The target is a UPF0033 domain-containing protein from Bacillota, possibly just one domain of it. The site is a largely helical surface flanked by loops, mixing hydrophobic and charged side chains.

Target sequence: MEIKIDLTGEVCPVPLWRVQEELKKLQPGDKITVITDFSRSVRNIVDLAVRLKYEYDLEEISPGIWEVSVIKG

Starting nanobody, numbered sequentially along the chain: QVQLQESGGGLVQPGGSLRLSCIASGRTDLIYITGWFRQVPGKERTFVSGIDWVEGTPYYVNSVKGRFTISRDRAKNTVYLQMNSLKPEDTAVYYCAASVINDIHVYWGQGTQVTVSS

In silico complex, binder last:
């Protein structure tokens, strides 16, 4: 299962906390992808994934707009 | 894990001020972000303000910039929200929230009511 959420316009820590909220509902192997225009949120989400040992992917899809994915491990 | 307890809510006139406090206990050494959300009955919780626990960088929703100030005292395990120039639109239950290292859960307090009314 994959969830994709557009969080452009939201500031830290909102995108991080939204990712945490959705990860709680997901099963191992499921994926959440968020779009954010706030670079601090990208760092927070990647740091979360690294600490939890979940796989992640990051792409700047246009200037100042990032797509961040986390797979629940 | 952490437990969060809010205080400082109450009834105030428009233009007035309140200071909210949130005391954290438990594994407070693991906290890295804290903040405040608010909720009006029948609606979802909405972001008000947040702060990096170590670095102290504050964040605000646009509607409160210049009126609200978030701060934290790491020695007391407390985050504060100074609310000035209060408006009826600020009426809500205010919730403290925190994220800790090594946990996917966001921790929430029980909430404190803020009512701005003439």
């Amino acid at each position: 299962m994959e969830i994709k959420i557009d969080l452009t316009g939201e500031v830290c820590p909102v995108p991080l906390w939204r990712v945490q909220e959705e990860l709680k509902k997901l099963q191992p192997g499921d994926k959440i992808t968020v779009i954010t225009d706030f670079s601090r949120s990208v760092r927070n989400i990647v740091d979360l994934a690294v600490r939890l040992k979940y796989e992640y992917d990051l792409e700047e899809i246009s200037p100042g707009i990032w797509e961040v994915s986390v797979i629940k491990g | 894990q952490v437990q969060l307890q809010e205080s400082g809510g109450g009834l105030v006139q428009p233009g007035g001020s309140l200071r909210l406090s949130c005391i954290a206990s438990g594994r407070t050494d693991l906290i890295y972000i804290t903040g405040w959300f608010r909720q009006v009955p029948g609606k979802e919780r909405t972001f008000v303000s947040g702060i990096d626990w170590v670095e102290g960088t504050p964040y605000y929703v646009n509607s409160v910039k210049g009126r609200f100030t978030i701060s934290r005292d790491r020695a007391k395990n407390t985050v504060y929200l100074q609310m000035n120039s209060l408006k009826p639109e600020d009426t809500a239950v205010y919730y403290c929230a925190a994220s800790v290292i090594n946990d996917i859960h966001v921790y929430w307090g029980q909430g404190t009511q803020v009512t701005v009314s003439s």

The binder's CDR1 lies against target P13, L16, W17 and R51. CDR2 meets C12, F38, R40 and R43, while CDR3 reaches W17, Q20, L23, K24 and L52. Framework residues add contacts around V11 and W17. Nothing here is measured: all structures and binding effects are computational predictions.

## Mutant 1: I33->L and D103->N

Predicted binding deteriorates after I33->L and D103->N. In CDR1, leucine keeps isoleucine's contacts with target P13 and W17 and adds C12. In CDR3, asparagine is as peripheral as aspartate was. These contacts do not explain the loss, and the starting design remains the running best.

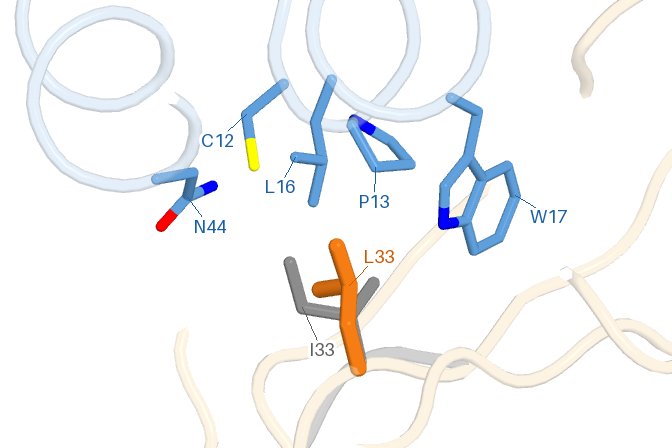
I33->L beside target C12, P13 and W17, with the old side chain gray, the new one orange and target residues blue. Dashes in these pictures mark polar contacts in a single prediction; the description keeps to bonds found in a majority of the models.

## Mutant 2: D52->R and D103->S

With D52->R and D103->S, the binder is predicted to bind worse. CDR2's D52 forms a salt bridge with target R40, whereas arginine puts like charges together, and binder E55 also loses its bridge to R40. Repulsion plausibly outweighs S103's new backbone hydrogen bond to target Q20.

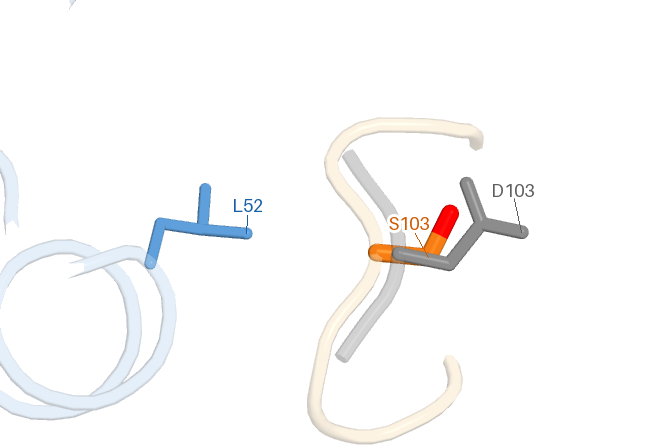
D103->S near target L52.

## Mutant 3: I33->L and Y59->W

Predicted affinity is about unchanged after I33->L and Y59->W. In CDR2, tryptophan trades tyrosine's contact with target F38 and hydrogen bond to R40 for packing against V11 and R40, while keeping C12. Binder L33 now contacts only C12. Another large aromatic seems tolerable at 59, but the pair is not adopted.

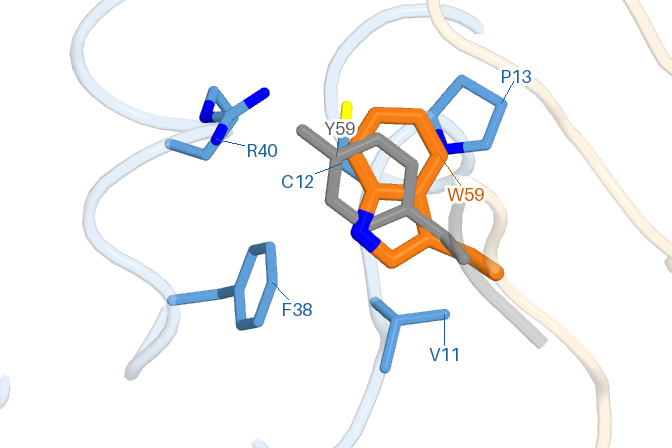
Y59->W with target V11, C12, F38 and R40.

## Mutant 4: S99->Q

In the S99->Q variant, predicted recognition is far poorer than in the running best. This CDR3 serine hydrogen-bonds to target W17 and Q20. Glutamine may be too long for the space, though the mutant yields no reliable model in which to check.

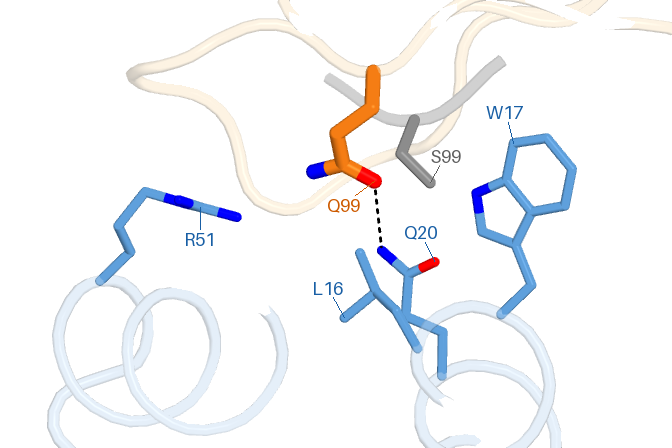
S99->Q near target W17 and Q20.

## Mutant 5: I104->L

The I104->L substitution greatly enhances predicted affinity. This CDR3 residue keeps its backbone hydrogen bond to target Q20 and its contacts with L23, K24 and L52, and now also nestles against Q20 and L48. Leucine branches farther from the backbone than isoleucine, which probably suits this largely hydrophobic patch. Nearby, binder I101 gains a backbone hydrogen bond to target R51, while S99 loses its bond to Q20. This mutant becomes the running best.

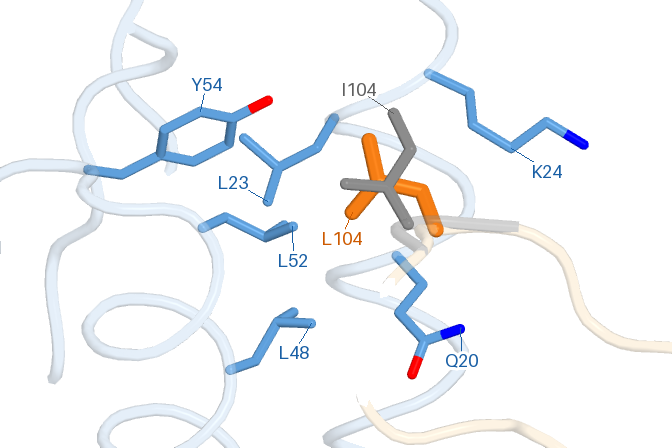
I104->L among target Q20, L23, K24, L48 and L52.

## Mutant 6: H105->D and V106->M

Modelled binding deteriorates sharply after the CDR3 changes H105->D and V106->M. Aspartate turns a hydrogen bond with target K24 into a salt bridge, and methionine touches W17 as valine does. However, binder A97 and S99 lose their packing against W17. That disturbance may cost more than the salt bridge offers.

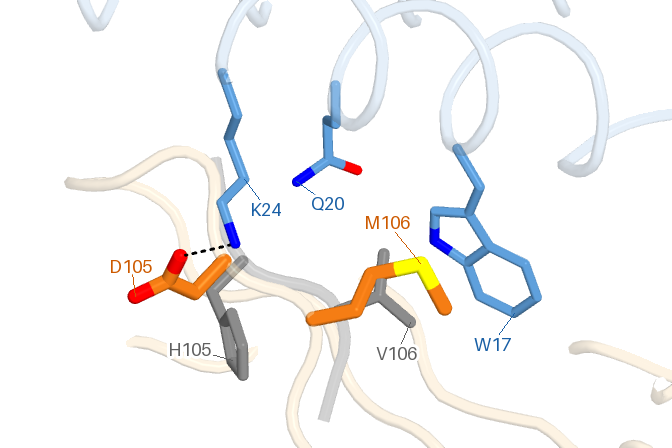
H105->D and V106->M with target W17, Q20 and K24.

## Mutant 7: Y59->E and L104->Y

With Y59->E and L104->Y, the binder is expected to bind far worse. E59 forms a salt bridge with target R40 but gives up F38. Y104 hydrogen-bonds to target K72 but loses leucine's packing against Q20 and L48. The new polar bonds apparently cannot replace the lost fit, though either change could be responsible.

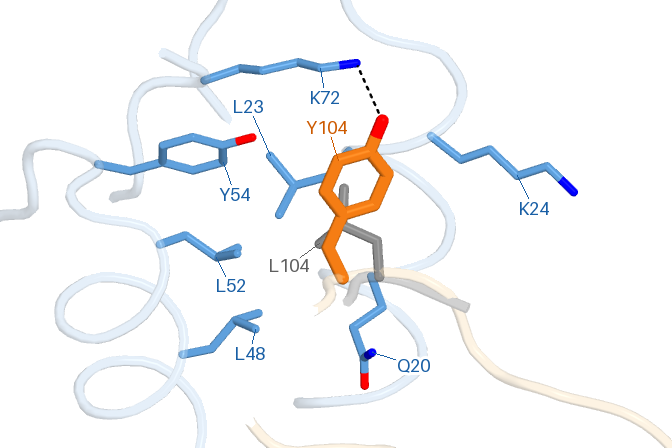
L104->Y with target Q20, L48 and K72.

## Mutant 8: G35->L and Y59->S

Computed affinity is much reduced after G35->L and Y59->S, and the binder cannot be placed with confidence. CDR1's G35 only grazes target W17, so leucine may crowd that spot. Serine, meanwhile, removes the ring that rests against target C12 and F38.

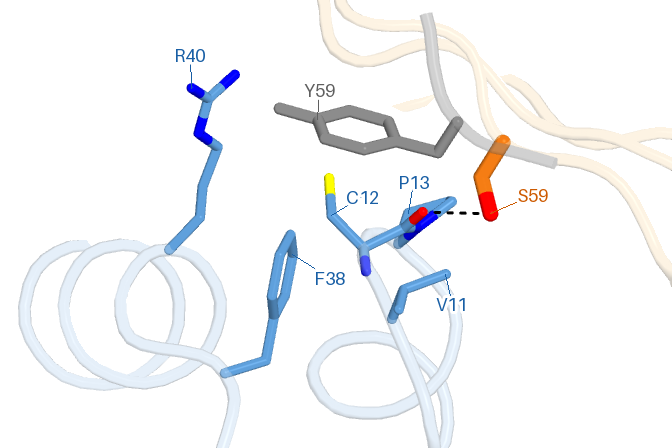
Y59->S near target C12, F38 and R40.

## Mutant 9: Y59->F and L104->W

In the variant with Y59->F and L104->W, predicted recognition is far poorer than in the running best. F59 keeps target C12 and F38 but has no hydroxyl to bond with R40. W104, like tyrosine before it, reaches target K72 and loses packing against Q20 and L48, while binder H105 again loses its bond to K24. The repeated pattern suggests that large rings fit poorly at 104.

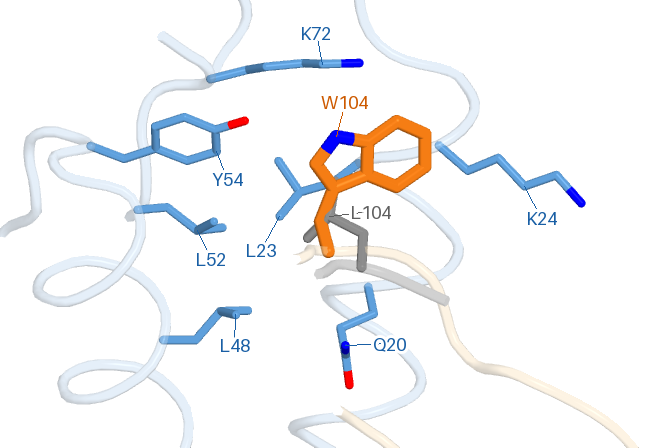
L104->W with target Q20, K24, L48 and K72.

## Mutant 10: I33->Y and V106->I

Together, I33->Y and V106->I enhance predicted affinity. Y33 retains target C12, P13 and W17, extends to L16 and N44, and hydrogen-bonds to N44. I106 keeps target W17 and adds Q20 and E21. The broader coverage probably outweighs losing binder E55's salt bridge to R43 and I101's backbone bond to R51. Both changes enter the running best.

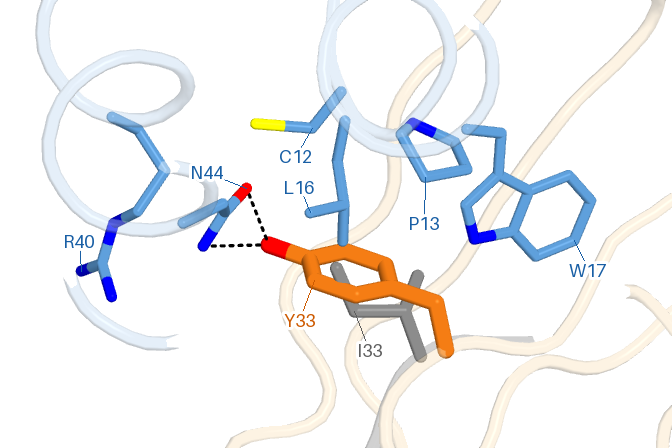
I33->Y with target C12, P13, L16, W17 and N44.

## Mutant 11: G35->Q and L104->G

Predicted binding deteriorates greatly after G35->Q and L104->G, with no trustworthy model of the complex. Glycine removes the side chain lying against target L23, L48 and L52, while glutamine adds bulk near W17. Either could account for the loss.

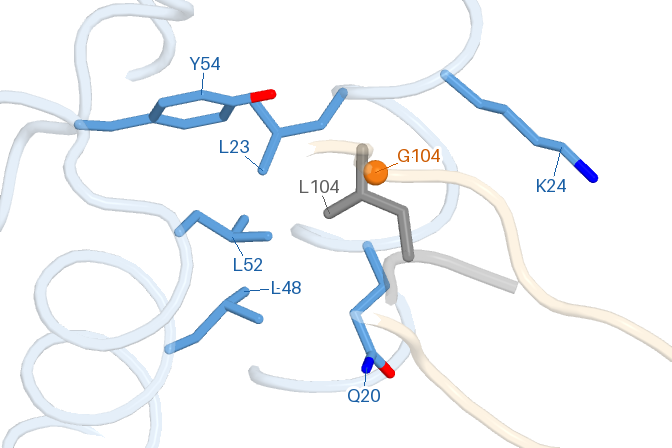
L104->G near target L23, L48 and L52.

## Mutant 12: Y32->Q and D103->S

With Y32->Q and D103->S, the binder is predicted to bind about as well as before. CDR1's Y32 contacts target L16 and, in the running best, hydrogen-bonds to N44, whereas glutamine merely brushes L16 and Q20. Binder S103 again makes a backbone bond to Q20. The effects may cancel or both be small, and neither change is kept.

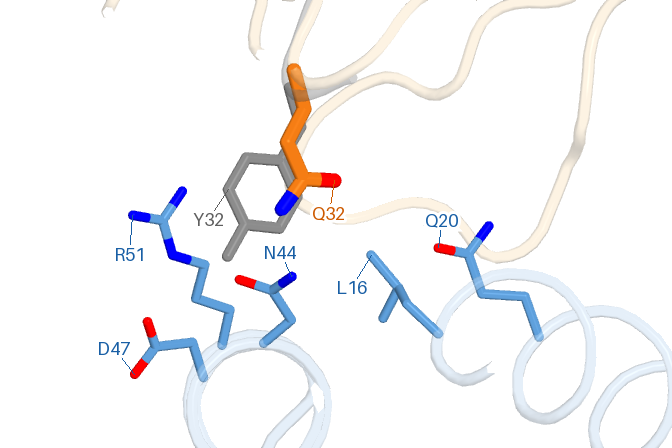
Y32->Q with target L16, Q20 and N44.

## Mutant 13: Y32->W and S99->N

Predicted affinity improves after Y32->W and S99->N. W32 gives up the hydrogen bond to target N44 but spreads its larger ring across L16, N44, D47 and L48. N99 keeps serine's interactions with target W17 and restores the hydrogen bond to Q20. Being shorter than glutamine, asparagine may fit where that residue apparently does not. The pair joins the running best and shares the credit.

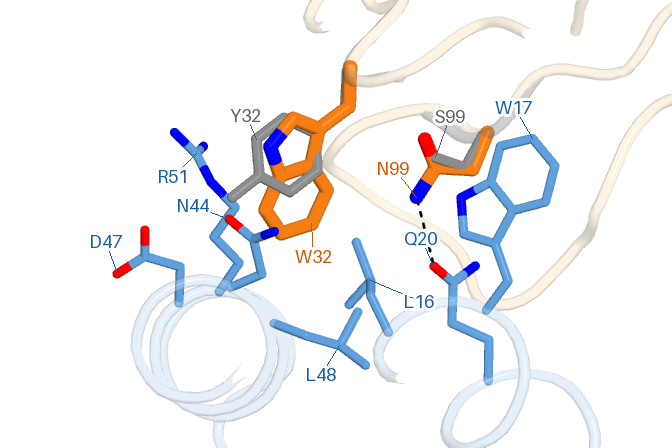
Y32->W and S99->N with target L16, W17, Q20, N44, D47 and L48.

## Mutant 14: Y33->T and Y59->F

In the variant with Y33->T and Y59->F, modelled recognition is poorer than in the running best. T33 keeps target P13 and hydrogen-bonds to W17 but loses C12, L16 and N44, and binder N99 loses its own bond to W17. F59 exchanges target V11 for R40. The reduced coverage at 33 is a likely contributor.

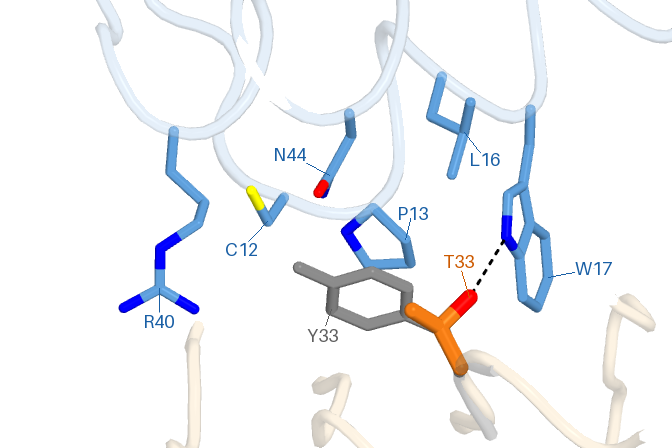
Y33->T with target C12, P13, L16, W17 and N44.

## Mutant 15: Y59->V

The Y59->V substitution greatly reduces predicted affinity. Tyrosine spans target V11, C12 and F38, while valine reaches only V11. As this change stands alone, it is the clearest sign that position 59 needs reach as well as hydrophobicity.

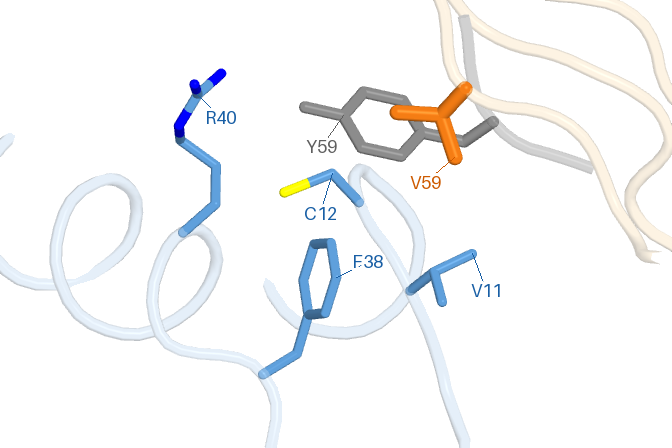
Y59->V with target V11, C12 and F38.

## Mutant 16: G50->P and Y59->N

Computed binding deteriorates markedly after G50->P and Y59->N. In CDR2, proline presses against target P13, which glycine only skims. N59 loses target F38 and hardly meets V11 or C12, and binder Y33, F47 and I106 also shed contacts. Losing the ring probably matters, though proline may also strain the backbone.

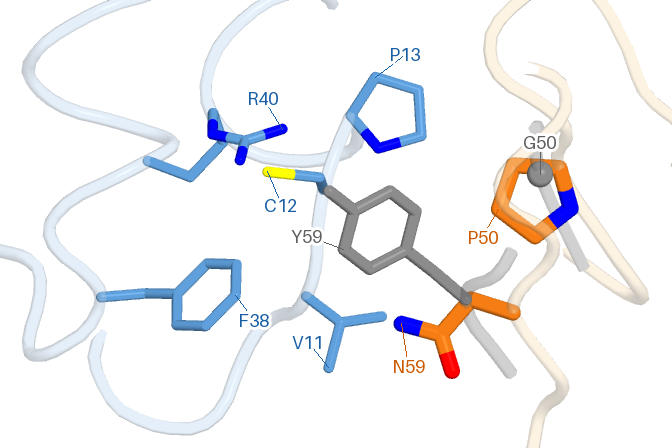
Y59->N and G50->P with target V11, C12, P13 and F38.

## The resulting design

The overall best is mutant 13, which carries Y32->W, I33->Y, S99->N, I104->L and V106->I. Its interface is modelled with confidence, and it is predicted to bind far better than the starting design.

Final sequence: QVQLQESGGGLVQPGGSLRLSCIASGRTDLIWYTGWFRQVPGKERTFVSGIDWVEGTPYYVNSVKGRFTISRDRAKNTVYLQMNSLKPEDTAVYYCAANVINDLHIYWGQGTQVTVSS

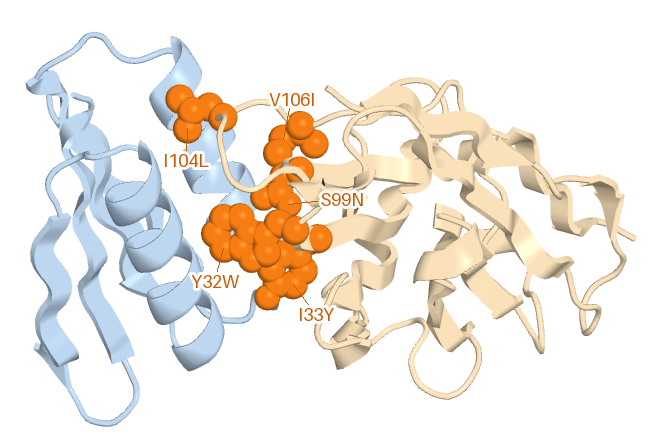
The final complex, with the target pale blue, the binder pale orange and side chains that differ from the start as orange spheres.

## What this target wants

The predictions favor leucine at binder position 104, against target Q20, L23, K24, L48 and L52, and a large aromatic at 59 to span the loops around C12 and F38. They also favor W32 and Y33 across target L16 and N44, a short polar residue at 99 bonding to W17 and Q20, and isoleucine at 106, although these gains come from paired changes. Binder F37 and A97 help enclose target W17, F47 covers V11, P13 and V14, and acidic E55 pairs with R40.

The predictions argue against glutamine at 99 and small side chains at 59. With less certainty, since the changes are paired, they disfavor positive charge facing target R40, large rings or glycine at 104, and replacing the binder's glycines at 35 and 50. Mutants that gain a salt bridge but lose packing are predicted to bind far worse, so close fit appears to come first on this surface.